A surface that mixes oily and polar groups poses a double problem: a binder must cover the hydrocarbon without stranding charges or hydrogen-bonding groups away from water. This site on pyroglutamyl-peptidase 1 from Psyllidae is such a surface, with leucines and prolines beside aspartates and glutamines across helices and loops.

Target sequence: MAQAVELDTDTRGETSNALDVTASFKVLITGFGPFKTHTINPSWEAVSLLPDRIPNTNIEIVKEQIQVSYNYVDVTVPALWKKYNPDLVIHVGVSDMADKITLEVCGHRDNYASEDIYRKLPPNLKCKAAELCQCTDSIDVIKTALDVESLVKEFQTNKANINQVLDIDISRVDVCVSSNAGRYLCEYIYYTSLCLDNNRCLFIHVPTINSPYSLQELTQSLLCIIYIISQGQLSK

Starting nanobody: QVQLVESGGGLVQAEGSLRLSCLVSGDQFIVFTPGWYRQAPGKQREFVARILGSGSLEYADSVRGRFTISKDNSKKTLYLQMGSLQPEDTAVYYCRLSFAESYWGQGTQVTVSS

A model of the two together, with the target as the first chain:
């Protein structure tokens, strides 16, 4: 005998979609922990100042600090991808030689010959994430599927509008493109994430603070890049 | 949550000086673009000065050469040194912090008597 369970609908003139949650666009952005003379790494200083969300948008920003360690990247980065299931992953690192914010187009598997903060090297000097890659092409170099050239152009040509929309000032900040991220933890983490999903990740090298950009300008530039990528993906 | 508290306003004679302060609560002072605005009775709020991310200082033409904006990141404080004050400088002065959105103080009254 089936007993009918009465549904209580007498309080509803509107839809009862209390579960109607606006989907967020989740960005995972990382900076590196201490390394060499950087007691606080500029990449983490800049990342840590980002807001938790961009106001008047559905863009949420999750920030994580990454140790300068091959094993830490091997274990933690895949776990962060799973934990957050982000729509976009951005890794940020410092380059002492950079004088512009630098967008990296690819990561290489081989030739990681520099010791990490624990004096370790990856086995065979290769990025371990290559073992997890399900790419159909050669995996010795993996390019981001993000359109980095269009991102650079948008950054350079739309600054005035973005400054107004985000209430920032990056008027003097410039960006460039690179295909050589340096075969150290910056490239190692990038290749790791590219192996996991090259459609949704980017690496950004920043100069050291005040050489030439202030910490404020570095953080505001990161926010601008997040905004541009997120708006491009949302408008589809 | 960012809170801004202005202080240092008051009554001063023409050609006098005042120094305004804006104390900022919250963790992220350094990321904001700080500035001063003012609103005279019956007028719209107008820009006075700001410090850009580059470190460059911007001033309204009406105050250039008489006012100096500065900040102290360690004290989370924005300053406006006002010299050669004129009756036309009489207004409520507001500090503003901007990054992604704007935050405003409650204002401090400056009155310049002739």
């Amino acid at each position: 005998m089936a007993q009918a369970v009465e549904l209580d609908t007498d309080t509803r003139g509107e839809t009862s979609n209390a579960l109607d949650v606006t989907a967020s666009f989740k960005v995972l952005i990382t900076g590196f922990g201490p390394f060499k003379t950087h007691t606080i790494n500029p990449s983490w200083e800049a990342v840590s100042l980002l807001p938790d969300r961009i106001p008047n948008t559905n863009i949420e920003i999750v920030k994580e600090q990454i140790q300068v360690s091959y094993n830490y990247v091997d274990v933690t980065v895949p776990a962060l991808w799973k934990k957050y299931n982000p729509d976009l992953v951005i890794h940020v690192g410092v380059s002492d030689m950079a004088d512009k914010i630098t967008l990296e187009v690819c990561g290489h598997r081989d030739n990681y010959a520099s010791e990490d903060i624990y004096r370790k090297l990856p086995p065979n000097l290769k990025c371990k994430a290559a073992e997890l890659c399900q790419c159909t092409d050669s995996i010795d170099v993996i390019k981001t599927a993000l359109d980095v050239e269009s991102l650079v152009k948008e950054f350079q040509t739309n600054k005035a509008n973005i400054n107004q929309v985000l209430d920032i000032d990056i008027s003097r900040v410039d960006v460039c493109v690179s295909s050589n991220a340096g075969r150290y933890l910056c490239e190692y983490i990038y290749y790791t994430s590219l192996c996991l999903d090259n459609n949704r990740c980017l690496f950004i090298h920043v100069p050291t603070i005040n050489s030439p950009y202030s910490l404020q300008e570095l953080t505001q530039s990161l926010l601008c890049i997040i905004y541009i990528i997120s708006q491009g993906q949302l408008s589809k | 949550q960012v809170q801004l508290v202005e202080s240092g306003g008051g009554l001063v004679q023409a050609e006098g000086s005042l120094r305004l302060s804006c104390l900022v609560s919250g963790d992220q002072f350094i990321v904001f673009t700080p500035g001063w605005y003012r609103q005279a009775p019956g007028k719209q709020r107008e820009f006075v000065a700001r410090i850009l991310g580059s470190g460059s200082l911007e001033y309204a033409d009406s105050v250039r050469g008489r006012f100096t904006i500065s900040k102290d990141n360690s004290k989370k404080t924005l300053y406006l040194q006002m010299g050669s004050l004129q009756p036309e400088d009489t207004a409520v002065y507001y500090c503003r912090l901007s990054f992604a959105e704007s935050y405003w103080g409650q204002g401090t009254q400056v009155t310049v008597s002739s």

Residues are numbered sequentially along each chain, not by an antibody scheme. Structures and outcomes are computed rather than measured, with each change in binding reflecting how a prediction model rates the interface.

## Variant 1: positions 28 and 32

Gln28→Leu + Phe32→Ala, both in the binding loop CDR1, is predicted to be beneficial. Gln28 rests against target Leu49, whereas Leu28 has no steady partner. Phe32 makes a backbone hydrogen bond to target Gln216, while Ala32 only grazes target Gln216 and Gln220. These lost contacts do not explain the gain, and neither mutation can be credited alone. Both are carried forward in the current lead.

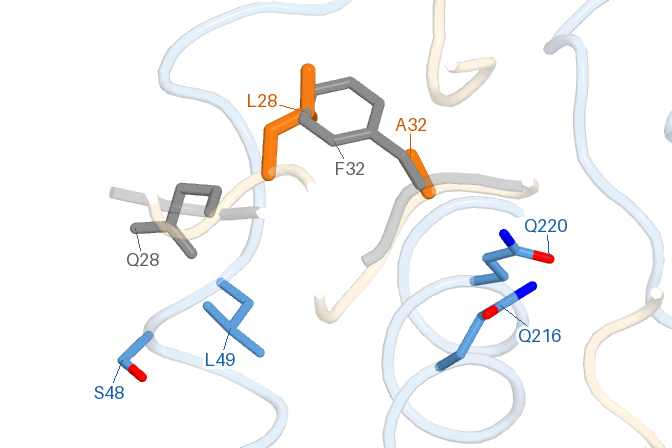
Gln28→Leu + Phe32→Ala near target Leu49, Gln216 and Gln220, with old side chains gray, new ones orange and target residues blue. Dashes in these pictures mark polar contacts in a single prediction; the discussion ignores those that don't recur across predictions.

## Variant 2: position 98

Ser98→Val, in CDR3, is expected to hurt badly. Serine lies against target Asp167, but with valine the nanobody cannot be placed reliably. A branched, nonpolar group probably suits that carboxylate less well than a small hydroxyl does.

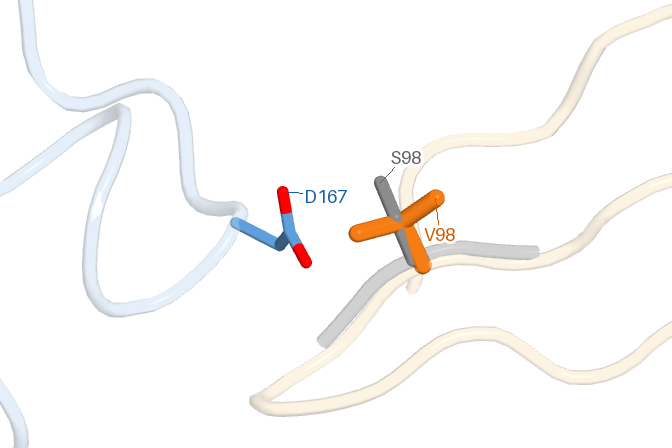
Ser98→Val beside target Asp167.

## Variant 3: positions 28 and 100

Leu28→Asn + Ala100→Gly is predicted to be strongly deleterious. Neither residue at binder position 28 holds a steady contact. In CDR3, Gly100 keeps the backbone hydrogen bond with target Leu166 but loses alanine's contact with target Pro55. Lost packing and a floppier loop may outweigh a new hydrogen bond from binder Ser98 to target Asp167.

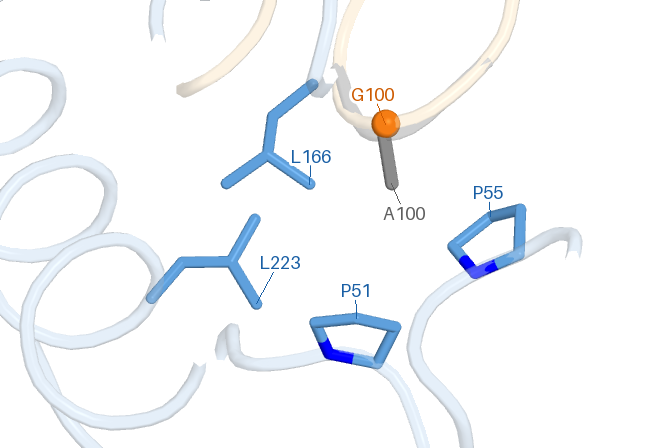
Ala100→Gly near target Pro51, Pro55, Leu166 and Leu223.

## Variant 4: positions 30 and 52

Together, Ile30→Ser + Leu52→Ile are expected to hurt greatly. Ile30 in CDR1 leans on target Leu215, while serine merely brushes target Leu49, Leu215 and Gln216. In CDR2, either isomer at position 52 meets target Asp169. Reduced hydrophobic contact at position 30 is a plausible cause, though the pair is not separated.

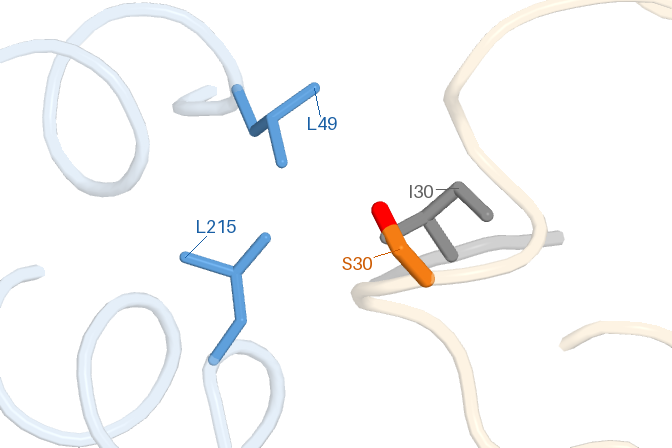
Ile30→Ser near target Leu49 and Leu215.

## Variant 5: position 32

Ala32→Pro is predicted to be highly deleterious. Alanine's faint contacts with target Gln216 and Gln220 give way to an uncertain binding mode. Proline restricts the backbone and removes its amide hydrogen, so it may distort CDR1.

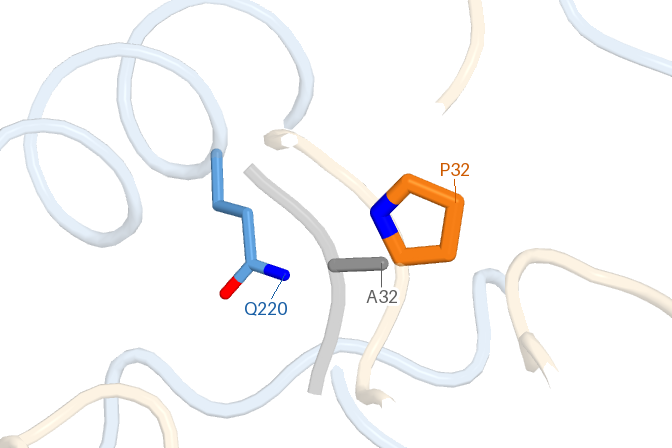
Ala32→Pro beside target Gln220.

## Variant 6: positions 98 and 101

The CDR3 pair Ser98→His + Glu101→Tyr is expected to hurt severely. The original residues touch target Asp167 and Pro55, respectively, and no dependable complex emerges with the two rings. Crowding at position 98 would also fit the valine result, but tyrosine may contribute.

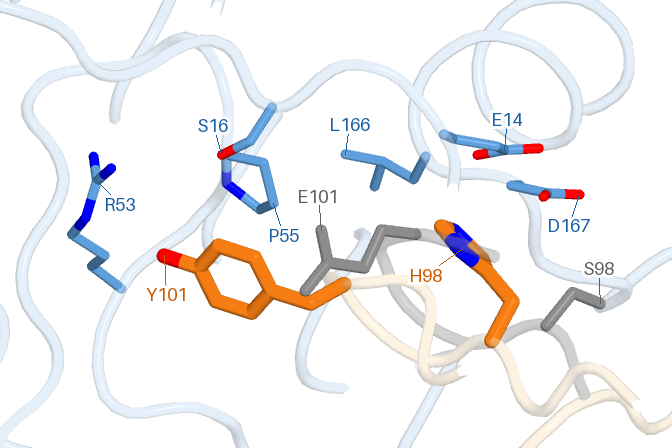
Ser98→His + Glu101→Tyr near target Pro55, Leu166 and Asp167.

## Variant 7: positions 30 and 54

Ile30→Trp + Ser54→Tyr is predicted to be strongly deleterious. Tryptophan gives up target Leu215 and only skims target Leu49 and Gln216. In CDR2, Tyr54 still meets target Arg172, but the backbone hydrogen bond to target Glu217 disappears. The larger rings may keep these loops from settling closely.

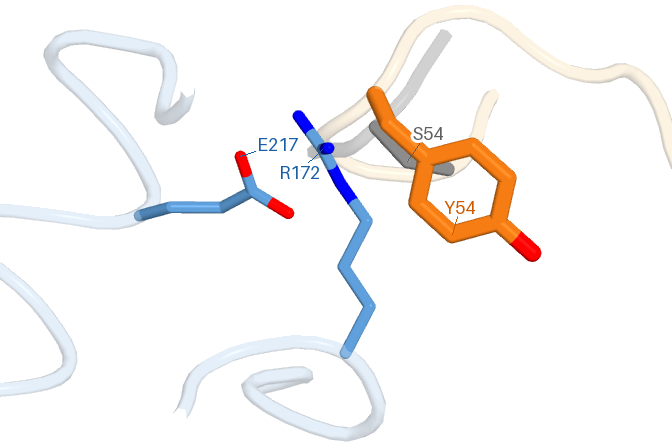
Ser54→Tyr near target Arg172 and Glu217.

## Variant 8: position 30

Ile30→Lys is expected to help. The side chain's contact moves from target Leu215 to Leu49, and binder Val31 takes over Leu215. Binder Thr33 adds a hydrogen bond to target Gln220, and binder Phe99 reaches target Leu50.

Lysine can lay its flexible hydrocarbon stem against a leucine while leaving its charge in water. This may let neighboring residues seat better, in a way that short serine and rigid tryptophan might not. Lys30 joins the current lead.

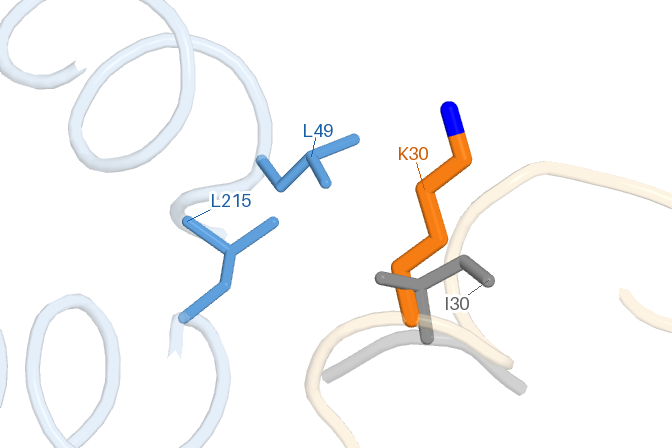
Ile30→Lys near target Leu49 and Leu215.

## Variant 9: position 100

Ala100→Leu is predicted to be neutral. Leucine retains the contact with target Pro55 and the backbone bond with Leu166, and adds packing against target Pro51, Leu166 and Leu223. Binder Gly53 also gains a backbone bond to target Asp169. However, binder Val31, Thr33 and Ser98 let go of target Leu215, Gln220 and Asp167, respectively. Gains and losses appear to cancel, and Ala100 stays.

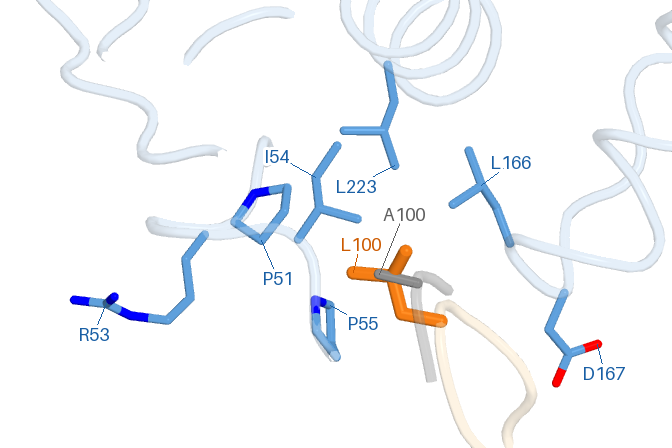
Ala100→Leu among target Pro51, Pro55, Leu166 and Leu223.

## Variant 10: position 96

Arg96→Asn, in CDR3, is expected to make little difference. The salt bridge to target Asp167 vanishes and asparagine finds no lasting partner, but binder Phe99 gains a backbone hydrogen bond with that aspartate. This may compensate, or the bridge may be worth little once the cost of shedding water is paid. The current lead keeps Arg96.

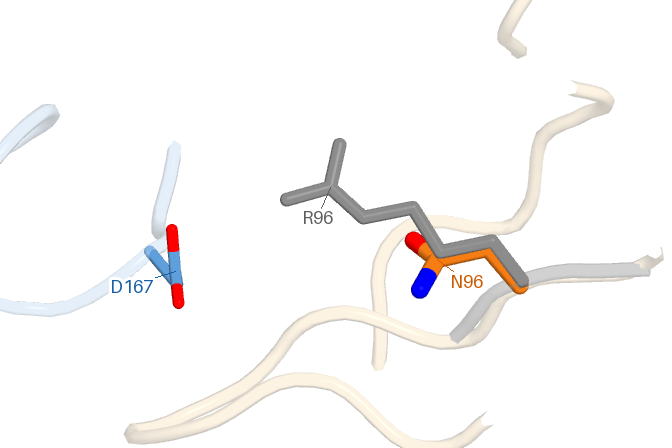
Arg96→Asn beside target Asp167.

## Variant 11: positions 53 and 100

Gly53→Tyr + Ala100→Gln is predicted to be severely deleterious. In the current lead, the backbone of Gly53 in CDR2 bonds to target Ser214, while Ala100 engages target Pro55 and Leu166. The variant has no trustworthy placement. Since position 100 accepts leucine, suspicion falls on tyrosine's bulk, although polar glutamine could also be unwelcome.

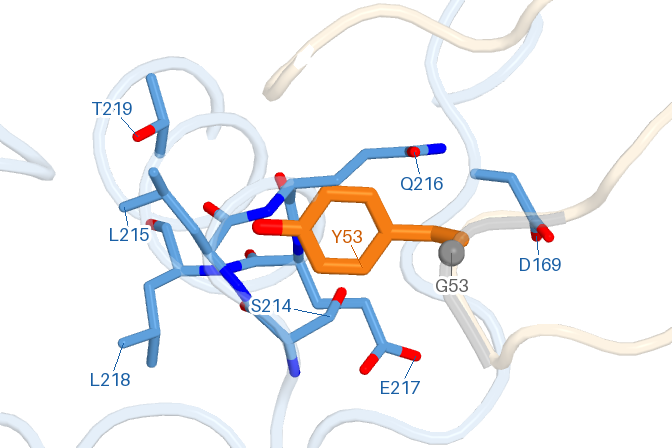
Gly53→Tyr, laid onto the current lead's pose, near target Asp169, Ser214, Gln216 and Glu217.

## Variant 12: position 53

On its own, Gly53→Asp is expected to hurt greatly. Glycine approaches target Ser214 closely enough for a backbone bond, whereas aspartate leaves the complex poorly defined. Added bulk, lost backbone freedom and repulsion from nearby target Glu217 are all possible reasons.

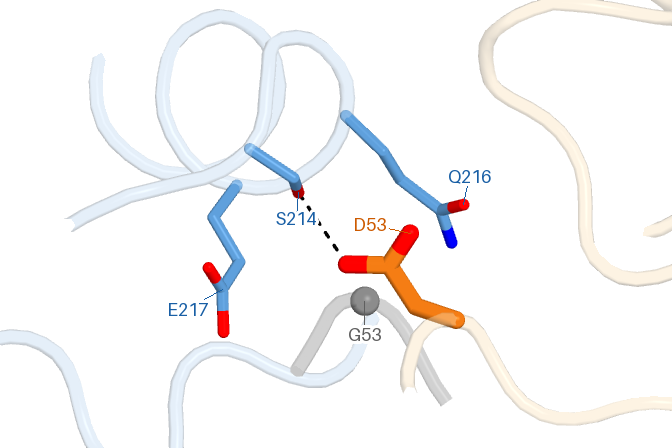
Gly53→Asp near target Ser214, Gln216 and Glu217.

## Variant 13: positions 33 and 99

Thr33→Val + Phe99→Gly is predicted to be highly deleterious. Valine lacks the hydroxyl of Thr33, the CDR1 residue that bonds to target Gln216 and Gln220. Glycine removes the CDR3 ring nestled among target Leu50, Pro51, Ile168, Thr219, Gln220 and Leu223. No convincing arrangement remains, and either loss could be responsible.

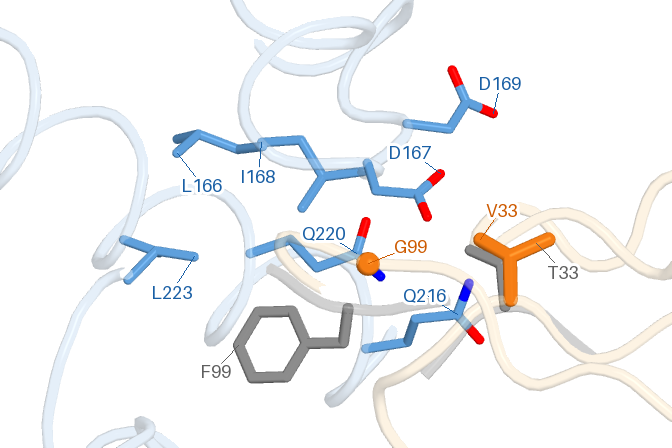
Thr33→Val + Phe99→Gly, laid onto the current lead's pose, near target Ile168, Gln216, Gln220 and Leu223.

## Variant 14: positions 27 and 53

Asp27→Tyr + Gly53→Ala is expected to hurt. Position 27 in CDR1 still touches target Leu49, and position 53 still bonds to target Ser214. Elsewhere, binder Thr33 loses its bonds to target Gln216 and Gln220, and binder Val31 leaves target Leu215, although binder Ala32 gains a backbone bond to Gln216. Either mutation may have nudged CDR1 out of register.

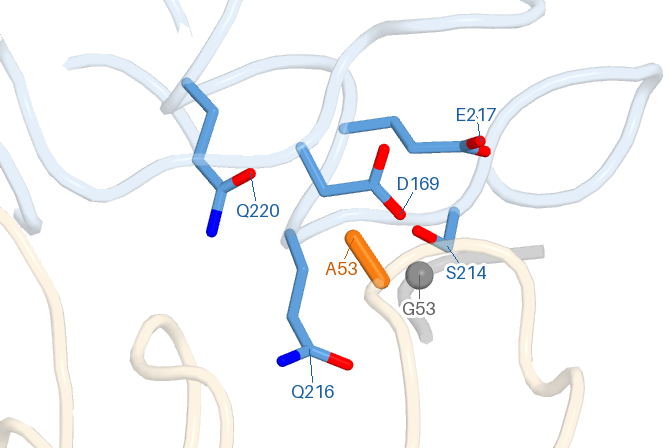
Gly53→Ala near target Asp169, Ser214, Gln216 and Glu217.

## Variant 15: positions 33 and 99

Thr33→Ser + Phe99→Trp is predicted to be strongly deleterious. A hydroxyl remains available for target Gln216 and Gln220, and a ring for the pocket around target Ile168 and Leu223, yet the nanobody's position becomes uncertain. Tryptophan may be too large, or threonine's methyl may help orient its hydroxyl.

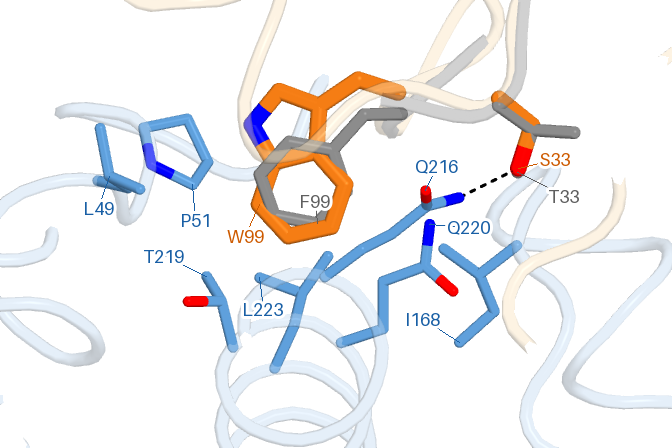
Thr33→Ser + Phe99→Trp, laid onto the current lead's pose, near target Pro51, Ile168, Gln216, Gln220 and Leu223.

## Variant 16: position 99

Phe99→Val alone is expected to hurt badly. Where phenylalanine fills the pocket, valine makes only glancing contact with target Pro55, Leu166, Asp167, Ile168 and Leu223. CDR1 changes too: Val31 loses target Leu49 and Leu215, Thr33 loses target Gln216, and Asp27 nears the like charge of target Asp52. New contacts from binder Leu28 to target Pro51 and binder Ala32 to target Gln216 do not make up the difference. The ring therefore seems to anchor the wider interface.

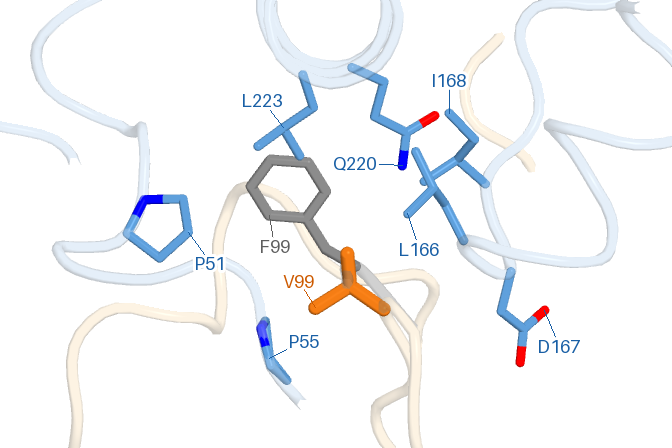
Phe99→Val among target Pro51, Ile168, Gln220 and Leu223.

## What this target wants

The best design carries Gln28→Leu + Ile30→Lys + Phe32→Ala. It is predicted to bind far better than the start, with a confidently modelled interface.

Final nanobody: QVQLVESGGGLVQAEGSLRLSCLVSGDLFKVATPGWYRQAPGKQREFVARILGSGSLEYADSVRGRFTISKDNSKKTLYLQMGSLQPEDTAVYYCRLSFAESYWGQGTQVTVSS

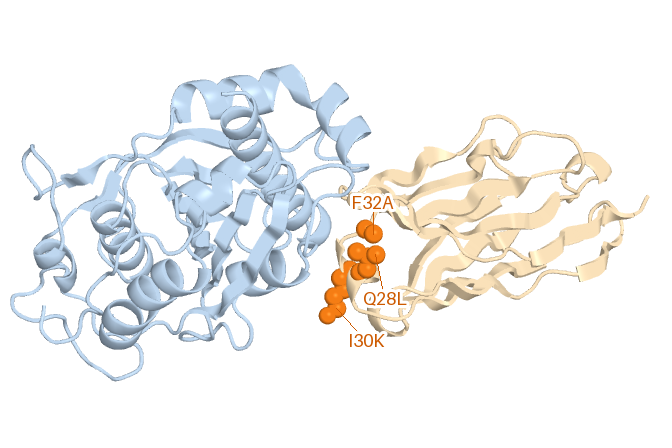
The final complex, with the target pale blue, the binder pale orange and side chains that differ from the start as orange spheres.

The predictions favor phenylalanine at binder position 99, filling a largely hydrophobic pocket. In CDR1, they favor flexible Lys30 and compact Val31 against the target's leucines, and Thr33 bonding to its glutamines. Small residues suit the close approaches at binder Gly53, Ser54 and Ser98. There is more latitude at position 100, which takes alanine or leucine while keeping its backbone bond, and at position 96, whose salt bridge appears dispensable.

They argue against proline at binder position 32, aspartate at 53, and valine at 98 or 99. Every variant that introduces a bulky aromatic ring also fares worse, though that evidence comes only from paired mutations.